# Side-chain changes in a minibinder against a DUF4192 family protein

The target is a DUF4192 family protein from Intrasporangiaceae.

Target sequence: MTFSDLPPGWPALSLRDERLAADVVDLVVRDDEREGRCISLLLCDADGRMIQPVTVDGVDPTTDEGERRALFDAFFGHLGASLAAVVVAVGRPRGSVPDDEVRAWHESALRAAREGGVELLGAYLATRDGVSLLPRWDEPALAS

Starting binder sequence: MVPQLTKEEFEELAKGKKVRKMRAAKYDELMEKLFEKALEKGIVAAVLIIKVGENDYSFYLAVN

The two are predicted to dock like this:
Amino acid sequence: MTFSDLPPGWPALSLRDERLAADVVDLVVRDDEREGRCISLLLCDADGRMIQPVTVDGVDPTTDEGERRALFDAFFGHLGASLAAVVVAVGRPRGSVPDDEVRAWHESALRAAREGGVELLGAYLATRDGVSLLPRWDEPALAS
Amino acid sequence: MVPQLTKEEFEELAKGKKVRKMRAAKYDELMEKLFEKALEKGIVAAVLIIKVGENDYSFYLAVN
């Protein structure tokens, strides 16, 4: 079982822990949702504990920036102070390296969270090949 | 308050509109607030709420 190594009591642990967060994303984002291309938001409290996973299906691959922002702004702007933090997962059929679409979702999430006063704990690419942390857009693509 | 619609009522309101599906573990105050605001601002025309299981809700949103 590829994600069965979650520690006991993990719902009380912070998803700021990137290894833990990747394992939780792997648990809550179903393979059929990844295959169908989805966006998942793991809604978190101020301590980074997951309150509720939410998955949005049927996300068109040709989605423009306005549509991506409308999705995130619905959560971050409309919920306001009720939402302290979030983990975002981009669901794709295969791969471990983000393409332009995945990167655009990541950038939109970063900007929307910043503008909405929500802490983005991390962004992940979830595919049948696994779950991988998306690098922040200000980080080098290759670290040496 | 988010109106509780039947499938038939939702389908009528969703005619000619894109339908987006969401899945969540629960329908709580946070989710209700999300949908109330989306309806109020005209972002969506209707929301269909289905409890699939103990920790499994499906929501269908007719997008304006």

All structures and binding outcomes here are computed predictions, with no laboratory measurements behind them.

## Round 1: Met31Ile

With the starting binder as the current lead, how would you characterise the predicted impact of Met31Ile on the bound state?

Result: The modelled bound state is about as stable as before. Met31, in the binder's second helix, rests against target Val54, whereas the shorter, branched isoleucine only grazes target Gln52 and Val54. Close packing here therefore seems to contribute little. The current lead keeps Met31.

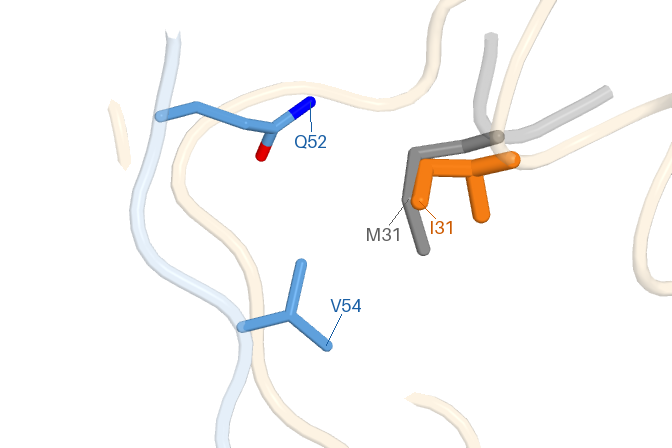
Met31Ile beside target Gln52 and Val54, with the old side chain in gray, the new one in orange and target residues in blue. In every panel, a dashed line is a polar contact in that particular model; only those that persist from model to model count as bonds in the text.

## Round 2: Lys21Trp + Lys33Leu + Lys37Leu

Does Lys21Trp + Lys33Leu + Lys37Leu leave the binder's predicted affinity intact?

Result: No, predicted affinity drops. Binder Trp21 keeps the backbone hydrogen bond to target Asp57 and adds packing there, while binder Leu37 still lies against target His78. Binder Leu33 stays on target Leu79 but loses lysine's hydrogen bonds to that residue's backbone and to target Ser82. This loss is a plausible cause, though no change is tested alone. None is kept.

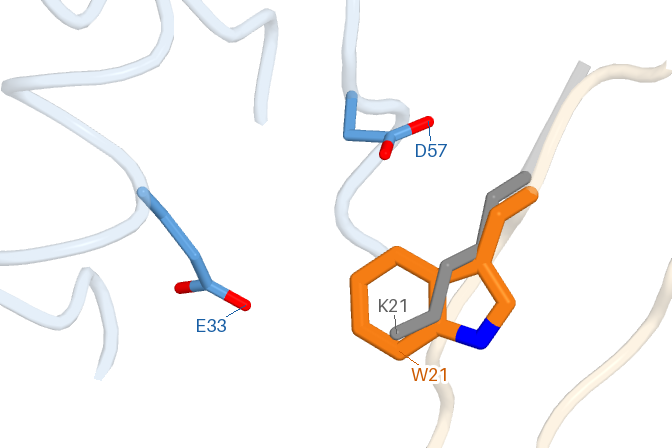
Lys21Trp with target Glu33 and Asp57.

## Round 3: Arg23Leu

Is Arg23Leu expected to increase the binder's affinity for the target?

Result: No; a large decrease is expected. Arg23, on the binder's first strand, forms a salt bridge with target Glu33 and hydrogen-bonds to the backbone of target Val28. It also lies against target Arg30 despite their like charges, and its own backbone pairs with target Thr55. The leucine variant cannot be placed reliably on the target, probably because a short, nonpolar side chain cannot replace arginine's polar links. Arg23 stays.

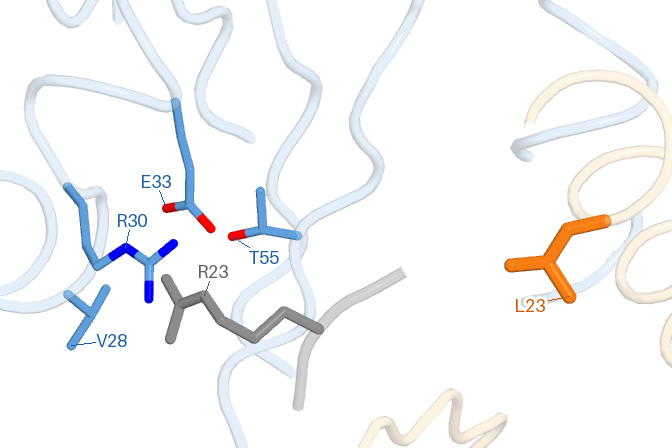
Arg23Leu overlaid on the current lead's pose, with target Val28, Arg30, Glu33 and Thr55.

## Round 4: Arg23Phe

Is predicted binding to the target enhanced by Arg23Phe?

Result: No, predicted binding is diminished. Binder Phe23 preserves the backbone pairing with target Thr55 and leans on target Asp57, but gives up the contacts with target Val28, Arg30 and Glu33. Farther away, binder Lys33 loses its packing against target Leu79 and its bond to target Ser82, and binder Lys41 no longer rests on target His78. Aromatic bulk appears a poor substitute for arginine's charge and hydrogen bonding. The current lead stands.

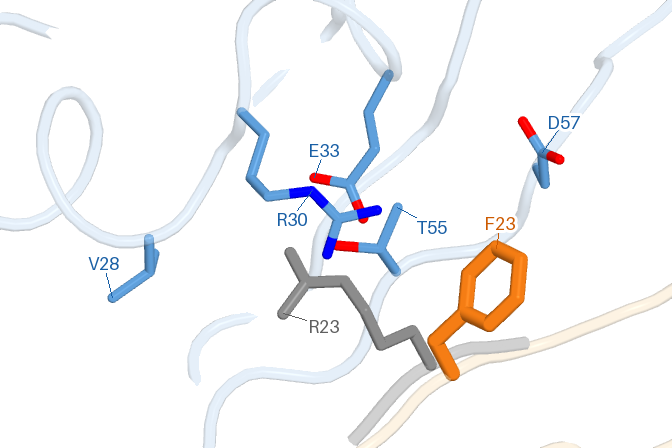
Arg23Phe with target Val28, Arg30, Glu33, Thr55 and Asp57.

## Round 5: Arg23Leu + Ala25Arg

Does Arg23Leu + Ala25Arg improve predicted binding, or is it a liability?

Result: It is predicted to be a severe liability. In the current lead, loop residue Ala25 bonds through its backbone to target Gln52, but the variant has no dependable bound structure for comparison. Arg23Leu alone is already very costly, and an arginine two positions along does not appear to make up for it. Neither change is kept.

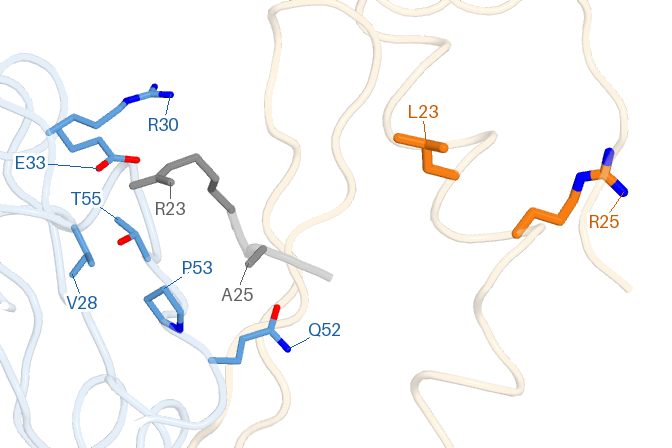
Arg23Leu + Ala25Arg overlaid on the current lead's pose, with target Val28, Arg30, Glu33, Gln52, Pro53 and Thr55.

## Round 6: Ile43Leu

Can I order Ile43Leu without expecting to lose binding?

Result: Yes, binding is predicted to hold steady. Ile43, in a binder loop, only brushes target His78, and leucine makes no consistent target contact. Neither hydrophobic side chain seems to add much to the interface. The current lead is unchanged.

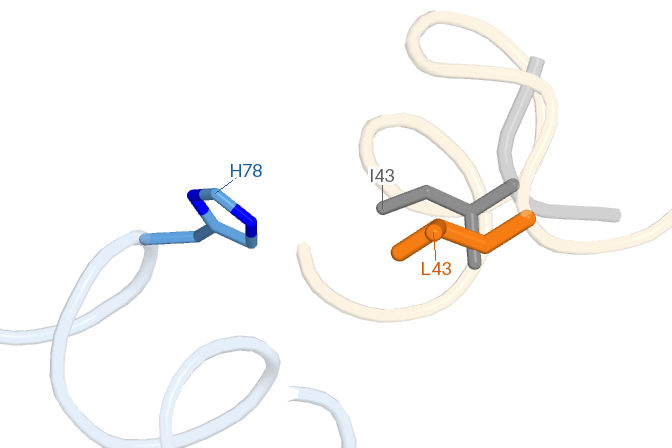
Ile43Leu with target His78.

## Round 7: Ile43Glu

What impact is Ile43Glu predicted to have on the bound state?

Result: The modelled bound state is strongly stabilised. Binder Glu43 replaces a glancing contact with a hydrogen bond to target His78. Binder Leu34 also gains packing against that histidine while losing it against target Ala74. A carboxylate can accept a hydrogen bond from a histidine ring, which neither isoleucine nor leucine can do, and this likely explains the gain. The variant becomes the current lead.

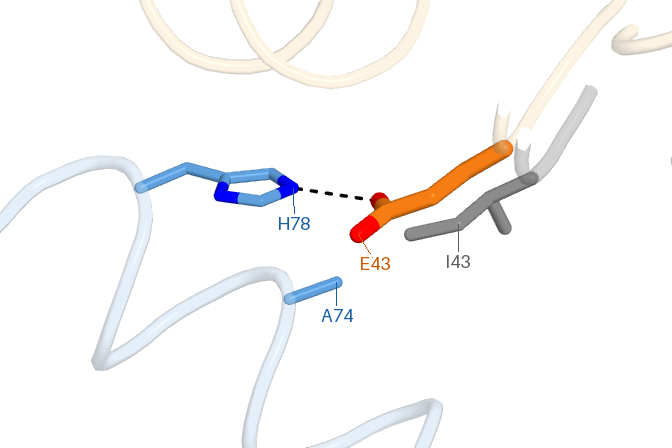
Ile43Glu with target Ala74 and His78.

## Round 8: Met1Ser + Met22Ile

Does Met1Ser + Met22Ile leave predicted affinity where it is?

Result: No, predicted affinity actually increases. Binder position 1 has no lasting target contact with either residue. On the binder's first strand, Met22 nestles against target Val56 and Phe75, whereas Ile22 only skims target Val54, Thr55 and Val56. The contacts do not explain the gain. Isoleucine's preference for strands may help, but the two changes are not separated here. Both enter the current lead.

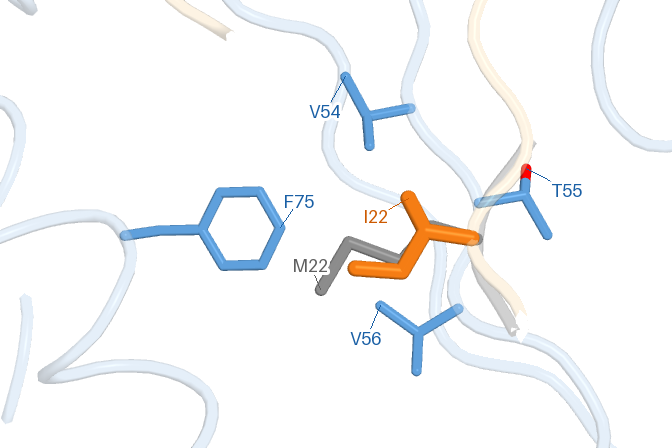
Met22Ile with target Val54, Thr55, Val56 and Phe75.

## Round 9: Asp28Ala + Leu34Gly

Is Asp28Ala + Leu34Gly expected to increase affinity for the target?

Result: No; a steep decrease is expected. In the current lead, loop residue Asp28 hydrogen-bonds to target Gln52, and helix residue Leu34 sits against target Phe75 and His78. Without those side chains, no convincing bound arrangement emerges. A missing hydrogen bond, lost hydrophobic packing and a helix loosened by glycine could all contribute. Both changes are dropped.

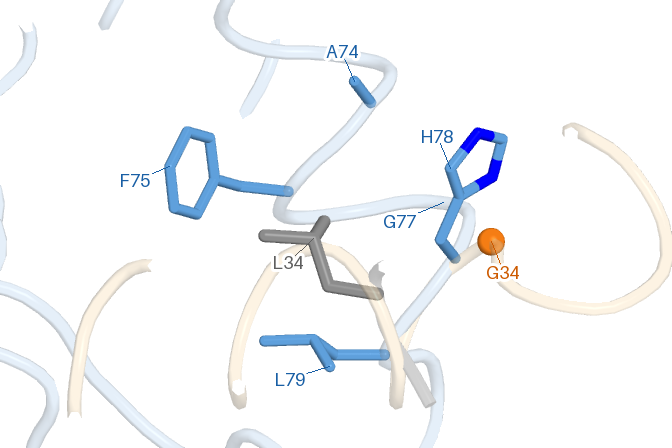
Leu34Gly overlaid on the current lead's pose, with target Ala74, Phe75, Gly77, His78 and Leu79.

## Round 10: Ala25Leu + Lys37His

Is modelled binding enhanced by Ala25Leu + Lys37His?

Result: No, modelled binding is diminished. Binder Leu25 keeps the backbone bond to target Gln52 and meets target Pro53, and binder His37 still contacts target His78. Elsewhere, however, binder Lys33 loses its hydrogen bond and packing with target Leu79, and binder Leu34 loses its packing with target His78. The second helix may be less well seated, and either change could be responsible. The current lead stands.

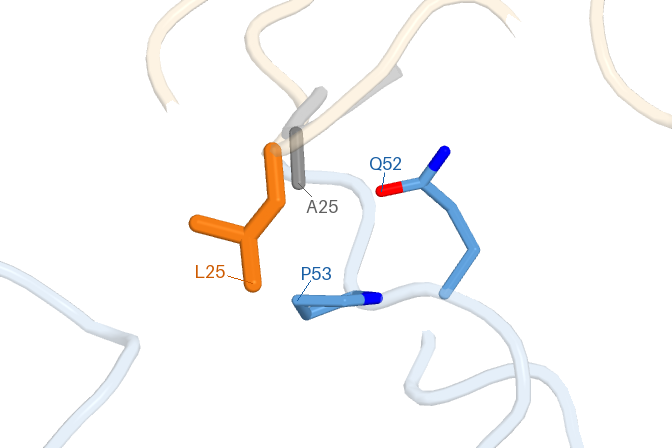
Ala25Leu with target Gln52 and Pro53.

## Round 11: Arg20Phe + Ile22Tyr + Leu34Trp

Is Arg20Phe + Ile22Tyr + Leu34Trp predicted to improve binding, or to be a liability?

Result: It is a major predicted liability. In the current lead, Arg20 lies against target Val56, Ile22 lightly touches the same target strand, and Leu34 meets target Phe75 and His78. With large aromatic residues at all three positions, the binder's placement becomes uncertain. Crowding is a reasonable guess, but no single change can be blamed. None is carried forward.

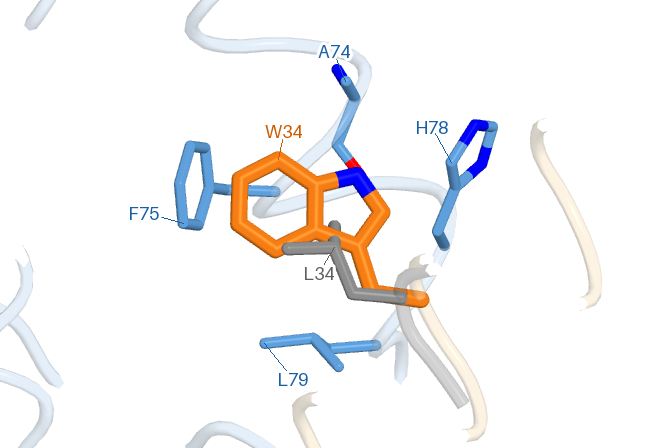
Leu34Trp overlaid on the current lead's pose, with target Ala74, Phe75, His78 and Leu79.

## Round 12: Arg20Val + Lys26Arg + Ala38Leu

Can I order Arg20Val + Lys26Arg + Ala38Leu without expecting weaker binding?

Result: Yes, binding is predicted to improve. Binder Val20 has only a faint contact with target Val56, where arginine packs more closely. In the binder's loop, Arg26 keeps the backbone bond to target Gln52 and trades lysine's packing there for a hydrogen bond to the backbone of target Ile51. In the binder's second helix, Leu38 presses against target His78, which alanine scarcely reaches. The new bond and the fuller packing may both help, though their shares are unknown. All three changes join the current lead.

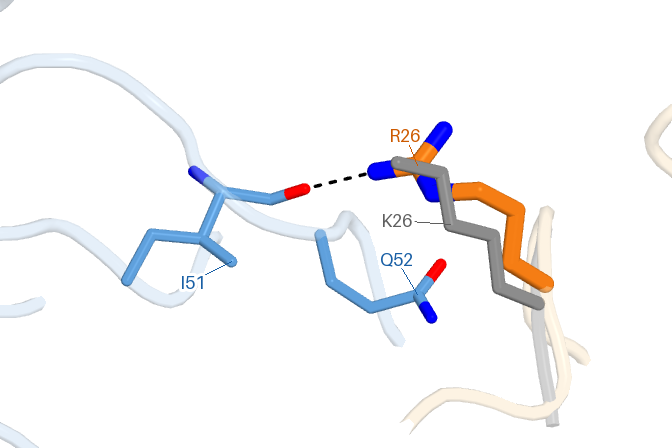
Lys26Arg with target Ile51 and Gln52.

## Round 13: Ile22Met + Arg26Glu + Lys41Asn

How would you characterise the computed impact of Ile22Met + Arg26Glu + Lys41Asn on the bound state?

Result: Its computed stability is essentially unaltered. Binder Met22 fits against target Val54, Val56 and Phe75 more fully than isoleucine, and binder Met31 gains contact with target Gln52. Meanwhile, binder Glu26 keeps the backbone bond to target Gln52 but loses the bond to target Ile51, and binder Asn41 hardly reaches target His78. Packing also lapses between binder Lys21 and target Asp57, and between binder Arg23 and target Glu33. Gains and losses may cancel, or each may be small. The current lead is retained.

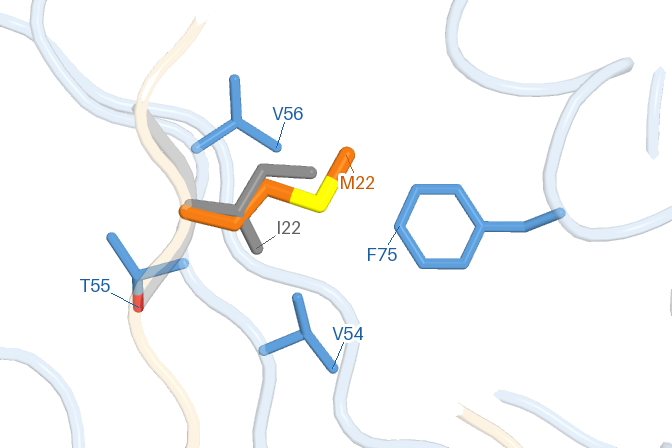
Ile22Met with target Val54, Thr55, Val56 and Phe75.

## Round 14: Ala25Asn

Does Ala25Asn leave the binder's predicted affinity intact?

Result: Yes, predicted affinity is intact. Like alanine in the current lead, binder Asn25 bonds through its backbone to target Gln52 and rests against target Pro53. The added amide finds no new target partner, which may be why it makes little difference. Ala25 stays.

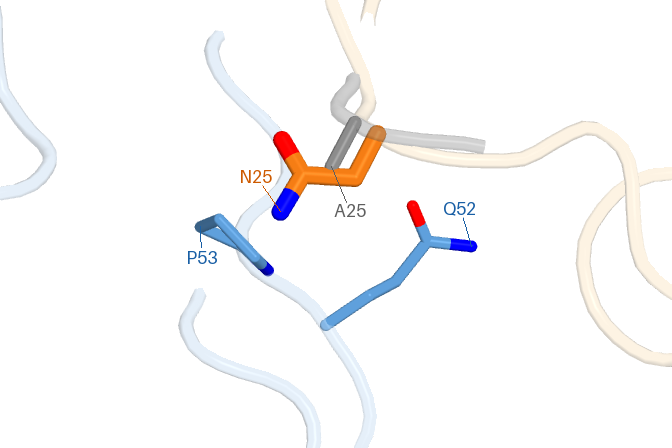
Ala25Asn with target Gln52 and Pro53.

## Round 15: Asp56Glu

Is Asp56Glu expected to increase the binder's affinity?

Result: No; a decrease is expected. Asp56, on the binder's third strand, forms a salt bridge with target Arg30, and glutamate preserves it. Binder Arg26 gains packing with target Gln52, but binder Arg23 and Leu30 lose theirs with target Glu33 and Ile51, respectively. Binder Lys33 also loses its bond to the backbone of target Leu79. Accommodating the longer acid may shift the binder enough to loosen these contacts. Asp56 is kept.

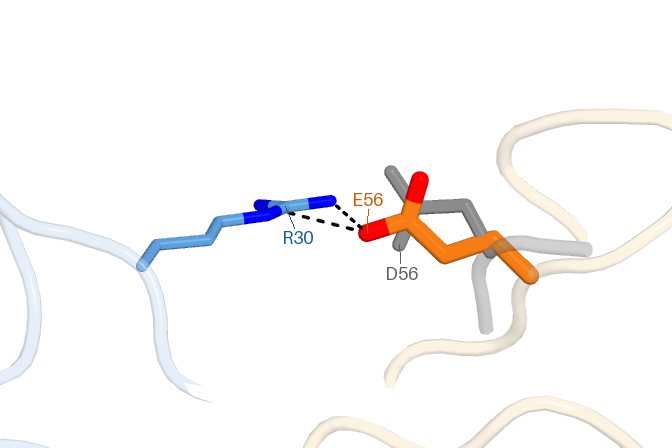
Asp56Glu with target Arg30.

## Round 16: Leu34Tyr

Is predicted binding enhanced in the Leu34Tyr variant?

Result: No, predicted binding is diminished. Binder Tyr34 still meets target Phe75 but lies against target Ala74 instead of His78. On the binder's first strand, Ile22 gains packing with target Val56 while Lys21 loses it with target Asp57. Leucine seems to fit this part of the target helix better than a large ring does. The glycine and tryptophan variants are consistent with a preference for medium size, although both carry other changes. Leu34 remains.

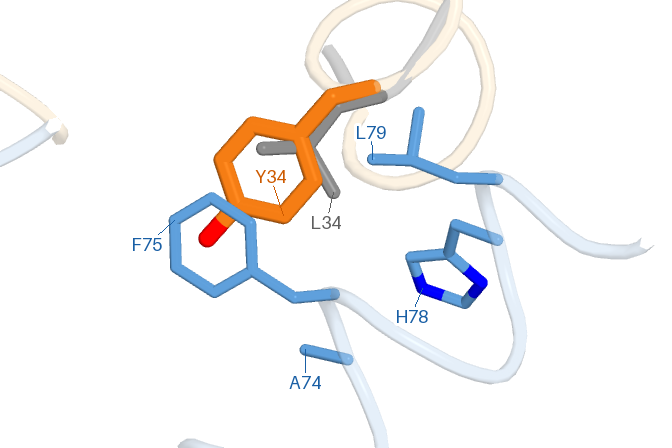
Leu34Tyr with target Ala74, Phe75, His78 and Leu79.

## Round 17: Arg26Leu

Does Arg26Leu improve predicted binding, or is it a liability?

Result: Neither; it is predicted to be neutral. Binder Leu26 loses the hydrogen bond to target Ile51 but keeps the backbone bond to target Gln52 and adds packing there. Binder Leu34 gains contact with target Ala74, while binder Ala24, Ala25 and Leu30 lose packing with target Gln52, Pro53 and Ile51, respectively. Arginine's bond thus appears dispensable. The change is not adopted.

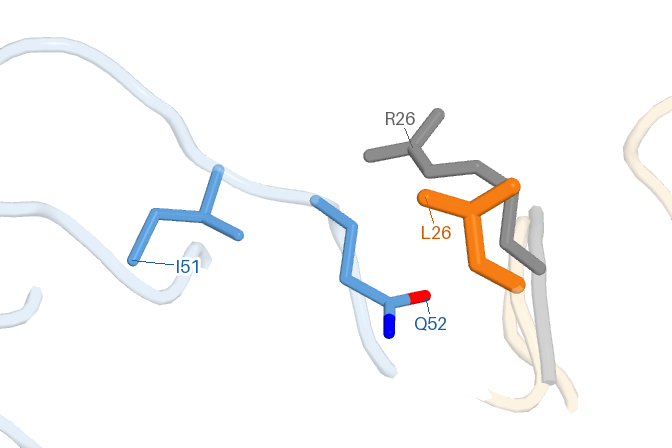
Arg26Leu with target Ile51 and Gln52.

## The resulting design

The best design overall is the lead from round 12, which differs from the start by Met1Ser + Arg20Val + Met22Ile + Lys26Arg + Ala38Leu + Ile43Glu. It is predicted to bind far better than the starting binder, and its interface is modelled with confidence.

Final binder sequence: SVPQLTKEEFEELAKGKKVVKIRAARYDELMEKLFEKLLEKGEVAAVLIIKVGENDYSFYLAVN

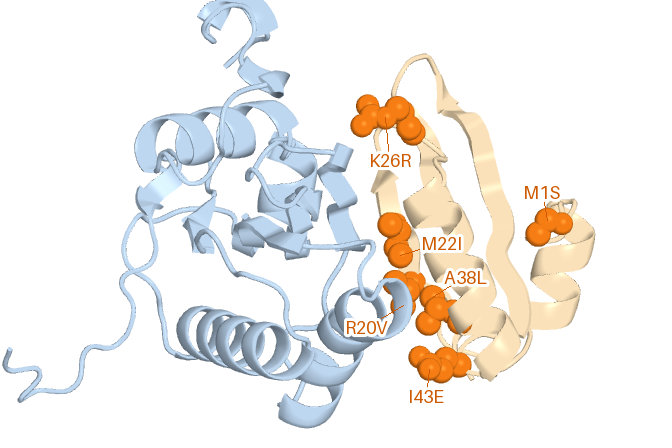
The whole final complex, with the target in pale blue, the binder in pale orange and side chains that differ from the start as orange spheres.

## What this target wants from a binder

The predictions favor a binder strand whose backbone, at positions 21 and 23, pairs with target Asp57 and Thr55. They favor arginine at binder position 23, where it reaches target Glu33 and the backbone of target Val28, and aspartate at binder position 56, opposite target Arg30.

Along the target helix, they favor a medium-sized hydrophobic residue, binder Leu34, against target Phe75 and His78, and a hydrogen-bond acceptor, binder Glu43, facing that histidine. Binder Ile22, Asp28, Lys33 and Leu38 also belong to the favored design, but their support comes only from combined changes.

Binder positions 25 and 26 hold target Gln52 through their backbones and tolerate asparagine and leucine, respectively, while position 31 accepts isoleucine. The predictions argue against replacing binder Arg23 with a hydrophobic residue, putting a large aromatic ring at position 34, or lengthening Asp56 to glutamate.